The target was a CoA-binding domain-containing protein from the Terrabacteria group.

Target sequence: MAAYAASPNAVGPTGADNGEMSDNSEALLDRVVRGARTIAVVGASDNPSRPSYEIASYLHDQGFRIFPVNPKLDGLLGLPSYRALADVPERIDIVDVFRTPSATPEIAEQAVAVGAGALWLQLGVINEQAAAIAARGGLDVVMDRCLLVEHRRLAAKES

Starting minibinder sequence: MKLRFINPELEVLNRALALHRAKVGEPVAESEDSPEAGSPEFMRWLKGFDRFLLERGVVEEIE

Backbone model:
Amino acid sequence: MAAYAASPNAVGPTGADNGEMSDNSEALLDRVVRGARTIAVVGASDNPSRPSYEIASYLHDQGFRIFPVNPKLDGLLGLPSYRALADVPERIDIVDVFRTPSATPEIAEQAVAVGAGALWLQLGVINEQAAAIAARGGLDVVMDRCLLVEHRRLAAKES
Amino acid sequence: MKLRFINPELEVLNRALALHRAKVGEPVAESEDSPEAGSPEFMRWLKGFDRFLLERGVVEEIE
Repeated sequence: MAAYAASPNAVGPTGADNGEMSDNSEALLDRVVRGARTIAVVGASDNPSRPSYEIASYLHDQGFRIFPVNPKLDGLLGLPSYRALADVPERIDIVDVFRTPSATPEIAEQAVAVGAGALWLQLGVINEQAAAIAARGGLDVVMDRCLLVEHRRLAAKES
Repeated sequence: MKLRFINPELEVLNRALALHRAKVGEPVAESEDSPEAGSPEFMRWLKGFDRFLLERGVVEEIE
């Protein structure tokens, strides 16, 4: 019962959404996405069949400054890859996470340590401990949503 | 395929997410222990969701 709950509601179909640290409300999503210019993609990949590649490529095309973070990756989209969040040379607005849920508490701690604006756990990535760490560290938290889909949706509202 | 939202209301997207999950199951997060199992299955899930949004008139295909 977490995510959805945690996410949203506390239960699916019985309400995973609802007043948890990550409520995925319109106000939260709007604030996080519209306020962002820099995005660190944790778990970045240069394989075009991976979601991290497709979503990083989309965000790059939309004008975001992308910082791939993966110690096993040399580069992506003509951009350098970084070994860790601490190596990124600018303040990070969104830490966009494409990793197994069990890896995410440590990533949340790293995001807090670098003073990131938000922790974004991608669709299917659910970890309440990671969300709690980030929230207690002052970050906005979005969990179990796709940044590409939300950006595309919010862009349609502006037009 | 490029998609554009026709109806960008969050409740519409949230309902579509819930319905798609109920029909096809949860998306599988990437896994360090099983790289093959996470990647193709997750991409298939995402592509299915795009198709689901198209079928419901939530998005439209653009050139």

All structures and changes in binding were computed predictions rather than laboratory measurements.

The L10D/N14R variant underperformed the starting design, the initial baseline, in predicted binding. In the binder's first helix, L10 had rested against target S25, E26, L29 and R153. Aspartate formed salt bridges with target R145 and R153 but lay near the acidic E26 and E150, while binder R14 replaced a hydrogen bond to target R145 with a like-charge approach. Repulsion and reduced hydrophobic packing probably outweighed the new ion pairs.

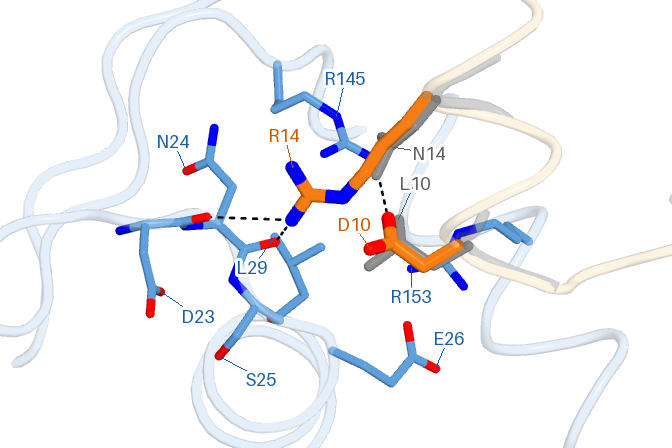
L10D/N14R near target E26, R145 and R153, with old side chains in gray, new ones in orange and target residues in blue. In every panel, a dashed line is a polar contact in that particular model; a bond that most other predictions lack is treated as absent in the text.

I judged L3M/F5E a severe loss for predicted binding. In the baseline, binder L3 made a backbone hydrogen bond to target R152, and F5, on the same strand, lay across target V149, R152 and R153. The variant could not be placed reliably, but a carboxylate plausibly made a poor replacement for a ring covering valine and the aliphatic stems of two arginines.

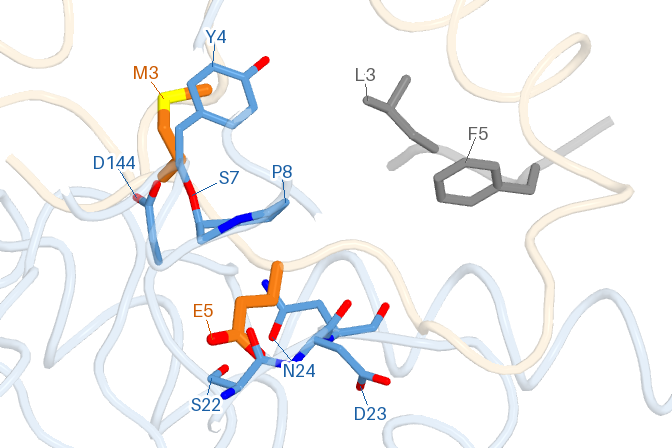
L3M/F5E laid onto the baseline pose, with target S22, D23, N24 and D144.

For F5E/E32R, predicted binding was far lower. The substitutions removed the same ring and reversed the charge of a binder loop residue that had touched target T100. No dependable pose emerged. The recurrence of F5E pointed to the phenylalanine as important, although neither variant isolated it.

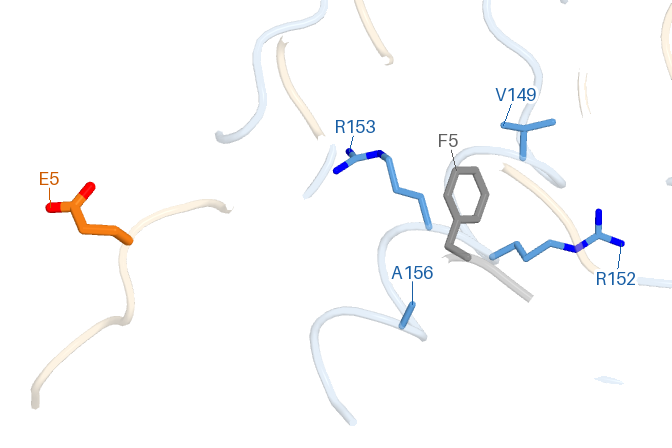
F5E laid onto the baseline pose, with target V149, R152, R153 and A156.

Benchmarked against the baseline, V24A/M43Q/L46Y ranked far lower for predicted binding. Of these binder residues, only M43, in the second helix, had made a consistent contact, against target P51. A polar glutamine may have suited that proline poorly, or tyrosine may have crowded the site, but the modelled arrangement was too uncertain to tell.

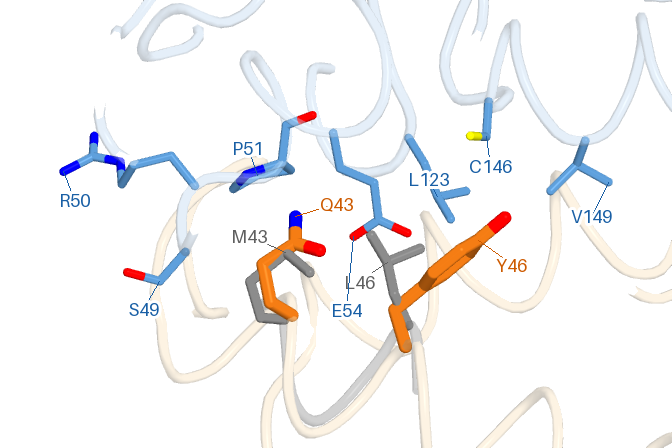
M43Q/L46Y laid onto the baseline pose, with target P51, E54 and L123.

The N14D/F42S variant outperformed the baseline in predicted binding and replaced it. Binder D14 turned the hydrogen bond with target R145 into a salt bridge, while S42 only grazed target P51, where phenylalanine had covered both P51 and L123. Elsewhere, binder E9 paired with target K157, and binder P35 and A37 reached target K72 and G43, respectively. The smaller side chain may have let the binder settle differently, although its contribution could not be separated from that of D14.

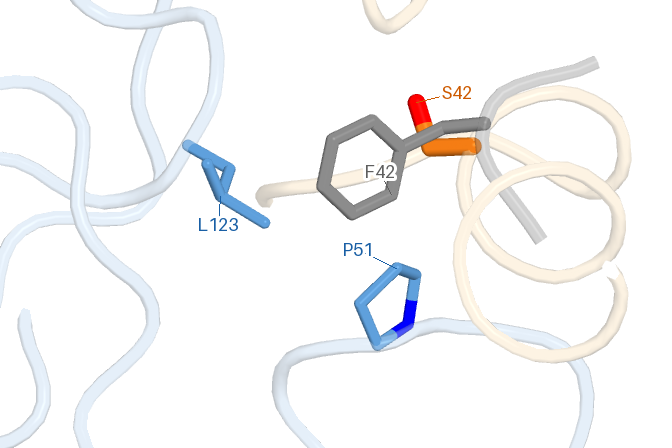
F42S beside target P51 and L123.

I counted L10A/A37E as a loss for predicted binding. Binder A10 retained only target E26 from the patch that leucine had covered, and E37 lost the backbone hydrogen bond to target G43 and the packing against F98. As with L10D, the result was consistent with a need for a sizeable hydrophobic side chain at position 10.

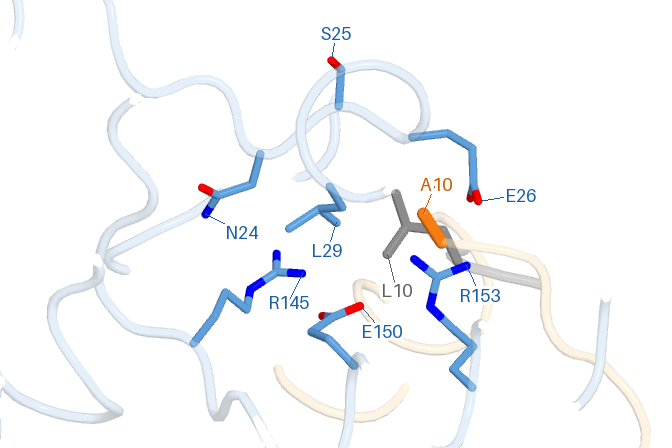
L10A among target S25, E26, L29 and R153.

For A29P/S31D, predicted binding was higher, and both substitutions entered the baseline. Binder A29 had by then no persistent contact, whereas proline lay against target G124, and D31 pressed more fully on target T100 than serine had. Between them, binder E30 traded its backbone hydrogen bond to target T100 for bonds to the backbone and side chain of S52. Proline may have stiffened the loop in a useful shape, and an additional acid plausibly suited this basic region of the target.

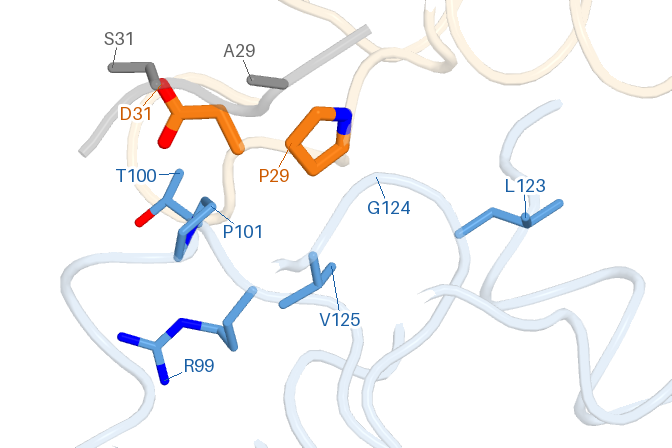
A29P/S31D beside target R99, T100, P101 and G124.

Against this new baseline, L17I/R21K/L46M ranked lower for predicted binding. Binder I17 made fuller contact with target R145, binder K21 preserved the salt bridge to target D144, and methionine met target P51 as leucine had. Binder E26 now approached the like-charged target D144, a possible penalty, but the contacts otherwise left the decline unexplained.

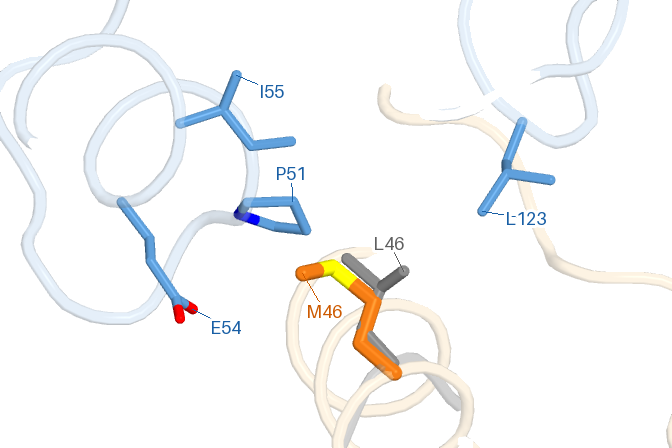
L46M near target P51, E54, I55 and L123.

The D14E/L17K variant greatly underperformed the baseline in predicted binding. Binder D14 had formed a salt bridge with target R145, and L17 had brushed target L123 and R145. With no trustworthy pose for the variant, I could only infer that lysine was unwelcome beside the arginine, or that the longer acid fitted poorly.

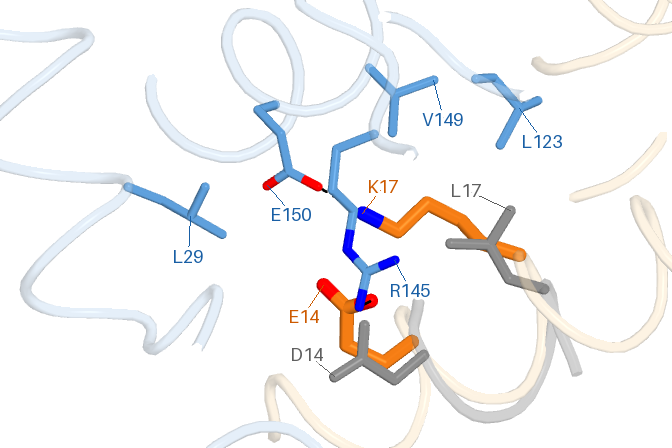
D14E/L17K with target L123, R145, V149 and E150.

I considered F5M/D33W a large setback for predicted binding. Binder M5 held none of the ring's contacts with target V149, R152 and R153. Binder W33 exchanged a salt bridge to target K72 for broad packing on G43, N70, P71, K72 and R99. The binder shifted, and its P8, L10 and L13 each lost an interaction, suggesting that added surface in the loop could not offset a loosened N-terminal anchor.

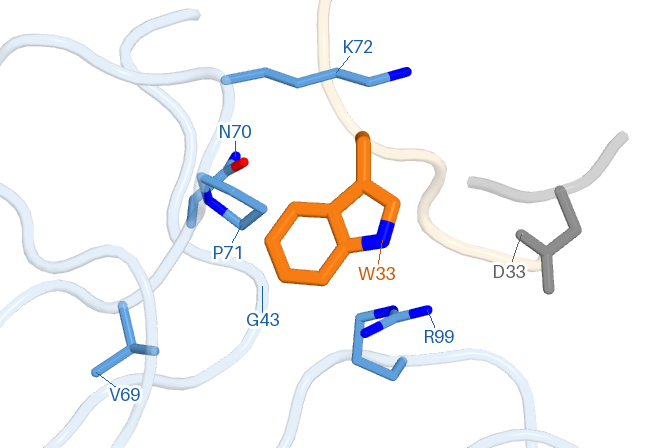
D33W near target N70, P71, K72 and R99, with the old binder laid onto the new pose.

For D14N/P40E/K47I, predicted binding was higher, and this variant became the baseline. Binder position 14 returned to asparagine, trading its salt bridge with target R145 for a hydrogen bond, while positions 40 and 47 had no stable target contact before or after. Binder L17 and D31 gained packing on target R145 and R99, respectively. These modest changes did not clearly explain the gain, but the salt bridge at position 14 was evidently dispensable.

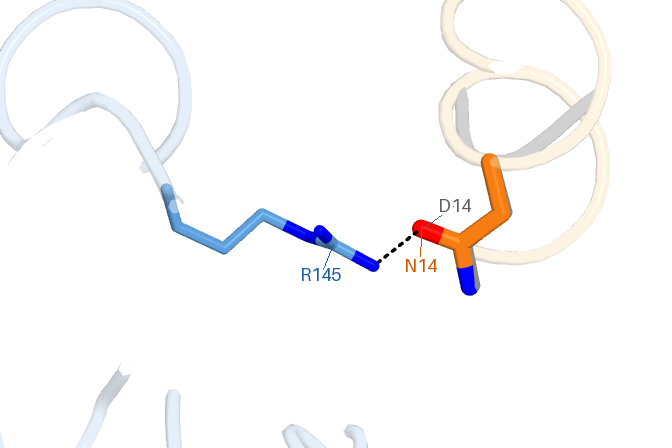
D14N beside target R145.

Compared with that baseline, E9R/D33E ranked far lower for predicted binding. Binder E9 and D33 had formed salt bridges with target K157 and K72, respectively, and the variant found no well-defined placement. Charge reversal opposite a lysine seemed the likelier cause, although lengthening the acid at position 33 could also have disturbed the loop.

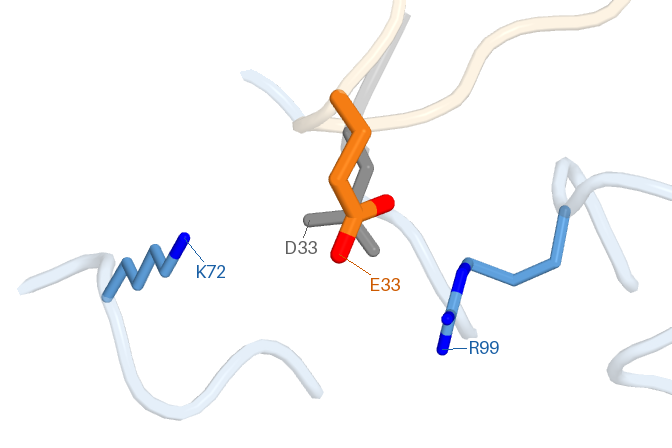
D33E with target K72 and R99.

The N14D/W45Y variant fell far short of the baseline in predicted binding. Binder D14 regained its salt bridge with target R145, and Y45 rested on target L123, which tryptophan had only skimmed. However, binder L10, L17 and S39 lost packing on target S25, R145 and R50, respectively. Because N14D had earlier been part of an improvement, suspicion fell on W45Y, perhaps through weaker support of the binder's fold, but neither substitution was tested alone.

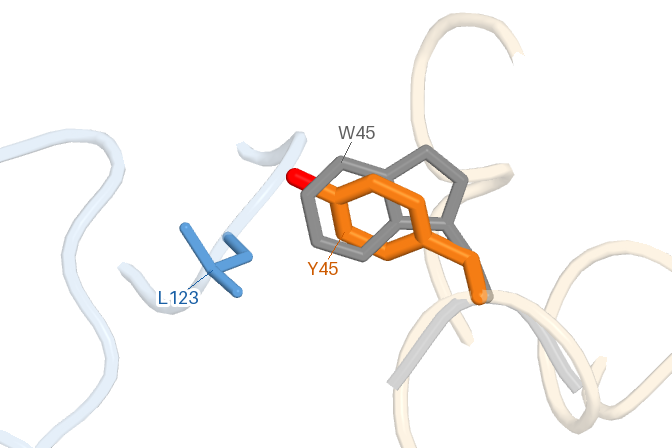
W45Y beside target L123.

I rated E36S/L46Y a loss for predicted binding. Binder S36 gave up glancing contacts with target N47 and R50, while Y46 reached beyond target P51 to I55, L123 and C146. Binder L10 and L17 again lost packing on target S25 and R145, so the larger ring may have gained local contact at the expense of the first helix.

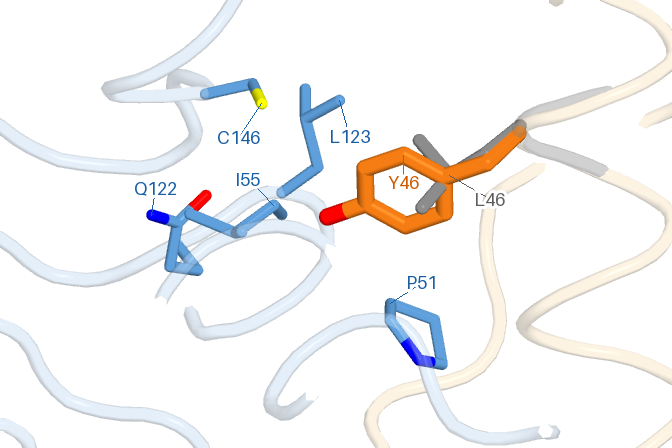
L46Y among target P51, I55, L123 and C146.

For S39T/I47K, predicted binding was essentially steady, and the baseline was retained. Binder T39 kept serine's hydrogen bond to target R50 and added contact with S49, as befitted a residue that preserved the hydroxyl. Binder K47 formed a salt bridge with target E54 where isoleucine had no lasting partner, yet the additions brought no evident net benefit.

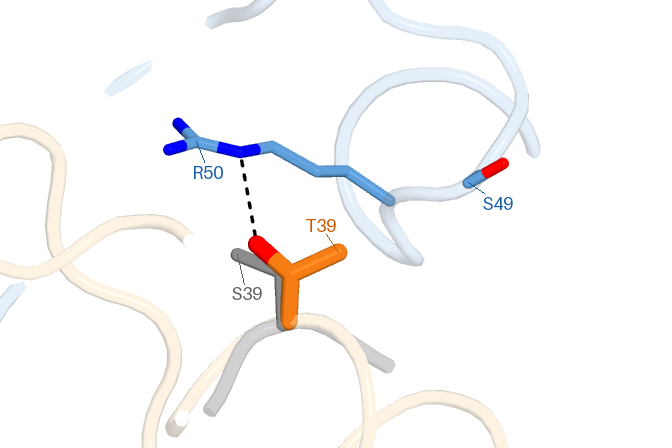
S39T beside target S49 and R50.

Benchmarked against the baseline, L3I/E32L ranked far lower for predicted binding. Binder L3 had engaged target R152, and E32 had lain against target N70 and formed a salt bridge with R99. The variant's position was unresolved. Leucine could not supply that ion pair, and a β-branched isoleucine may also have altered the fit of the strand.

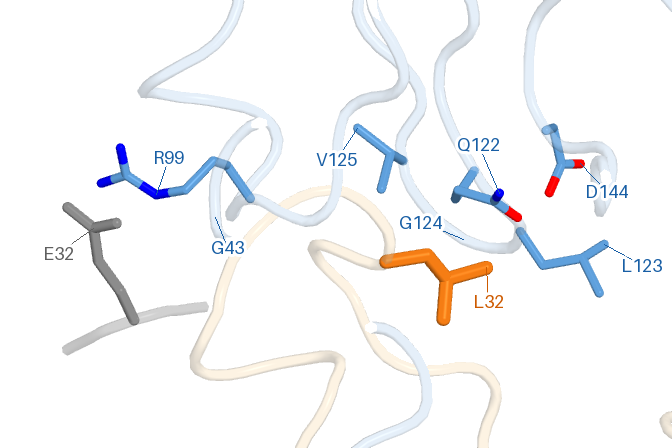
E32L laid onto the baseline pose, with target G43, R99 and L123.

The L3V/E30D/D31N variant underperformed the baseline in predicted binding. Binder V3 still touched target R152 but lost the backbone hydrogen bond to it. Binder D30 kept the bonds to target S52 and added a salt bridge with R50, whereas the neutral N31 lost the salt bridge to target R99 and the hydrogen bond to the T100 backbone. The losses at positions 3 and 31 probably outweighed the gain at 30.

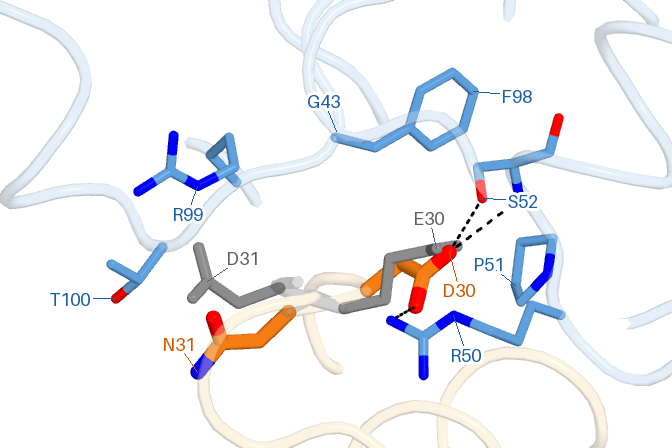
E30D/D31N among target R50, S52, R99 and T100.

I judged F5Y/P8Q a heavy loss for predicted binding. Binder Y5 stayed on target R152 and R153 but left V149, and Q8 lacked proline's backbone hydrogen bond to target R153. Binder L3 also lost its hydrogen bond to target R152. The added hydroxyl, the more flexible loop, or both may have unseated this segment.

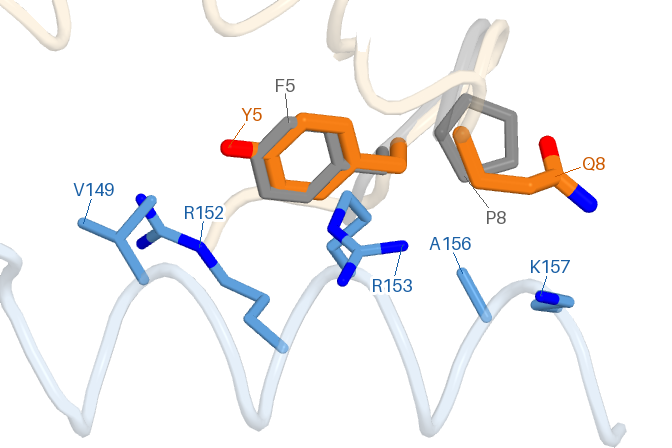
F5Y/P8Q beside target V149, R152, R153, A156 and K157.

The best design overall was the baseline established by D14N/P40E/K47I. It differed from the start by A29P/S31D/P40E/F42S/K47I, ranked far above it for predicted binding, and had a confidently modelled interface.

Final sequence: MKLRFINPELEVLNRALALHRAKVGEPVPEDEDSPEAGSEESMRWLIGFDRFLLERGVVEEIE

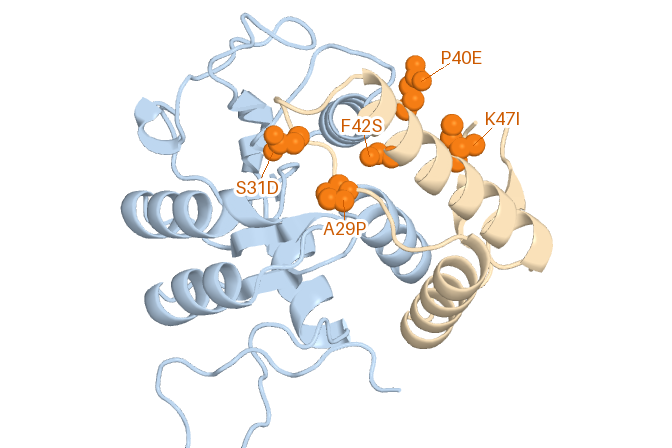
The whole final complex, with the target in pale blue, the binder in pale orange and side chains that differ from the start as orange spheres.

Taken together, the predictions favored a hydrophobic anchor combined with an acidic loop, although substitutions always came in groups and individual roles remained inferences. The anchor comprised binder L3, F5, P8, L10 and L13, lying along target V149, R152 and R153 and the neighboring S25, E26 and L29. Phenylalanine at position 5 and leucine at 3 and 10 were preferred, since every variant replacing them fared worse. Around this patch, binder E9 and R21 supplied charges complementary to target K157 and D144, and either asparagine or aspartate at 14 could engage target R145.

In the binder's loop, the predictions favored proline at 29 followed by acids at 30 to 33, which hydrogen-bonded to target S52 and paired with target R99 and K72. In the second helix, they favored a hydroxyl at 39 for target R50, a small residue at 42 alongside M43 and L46 around target P51, and retention of W45. They disfavored polar or charged replacements in the anchor, positive charge facing target R145 or K157, removal of the loop's acids, and bulky aromatics at binder positions 33 and 46. Additional contacts or salt bridges did not reliably improve predicted binding, particularly when existing anchor contacts were lost.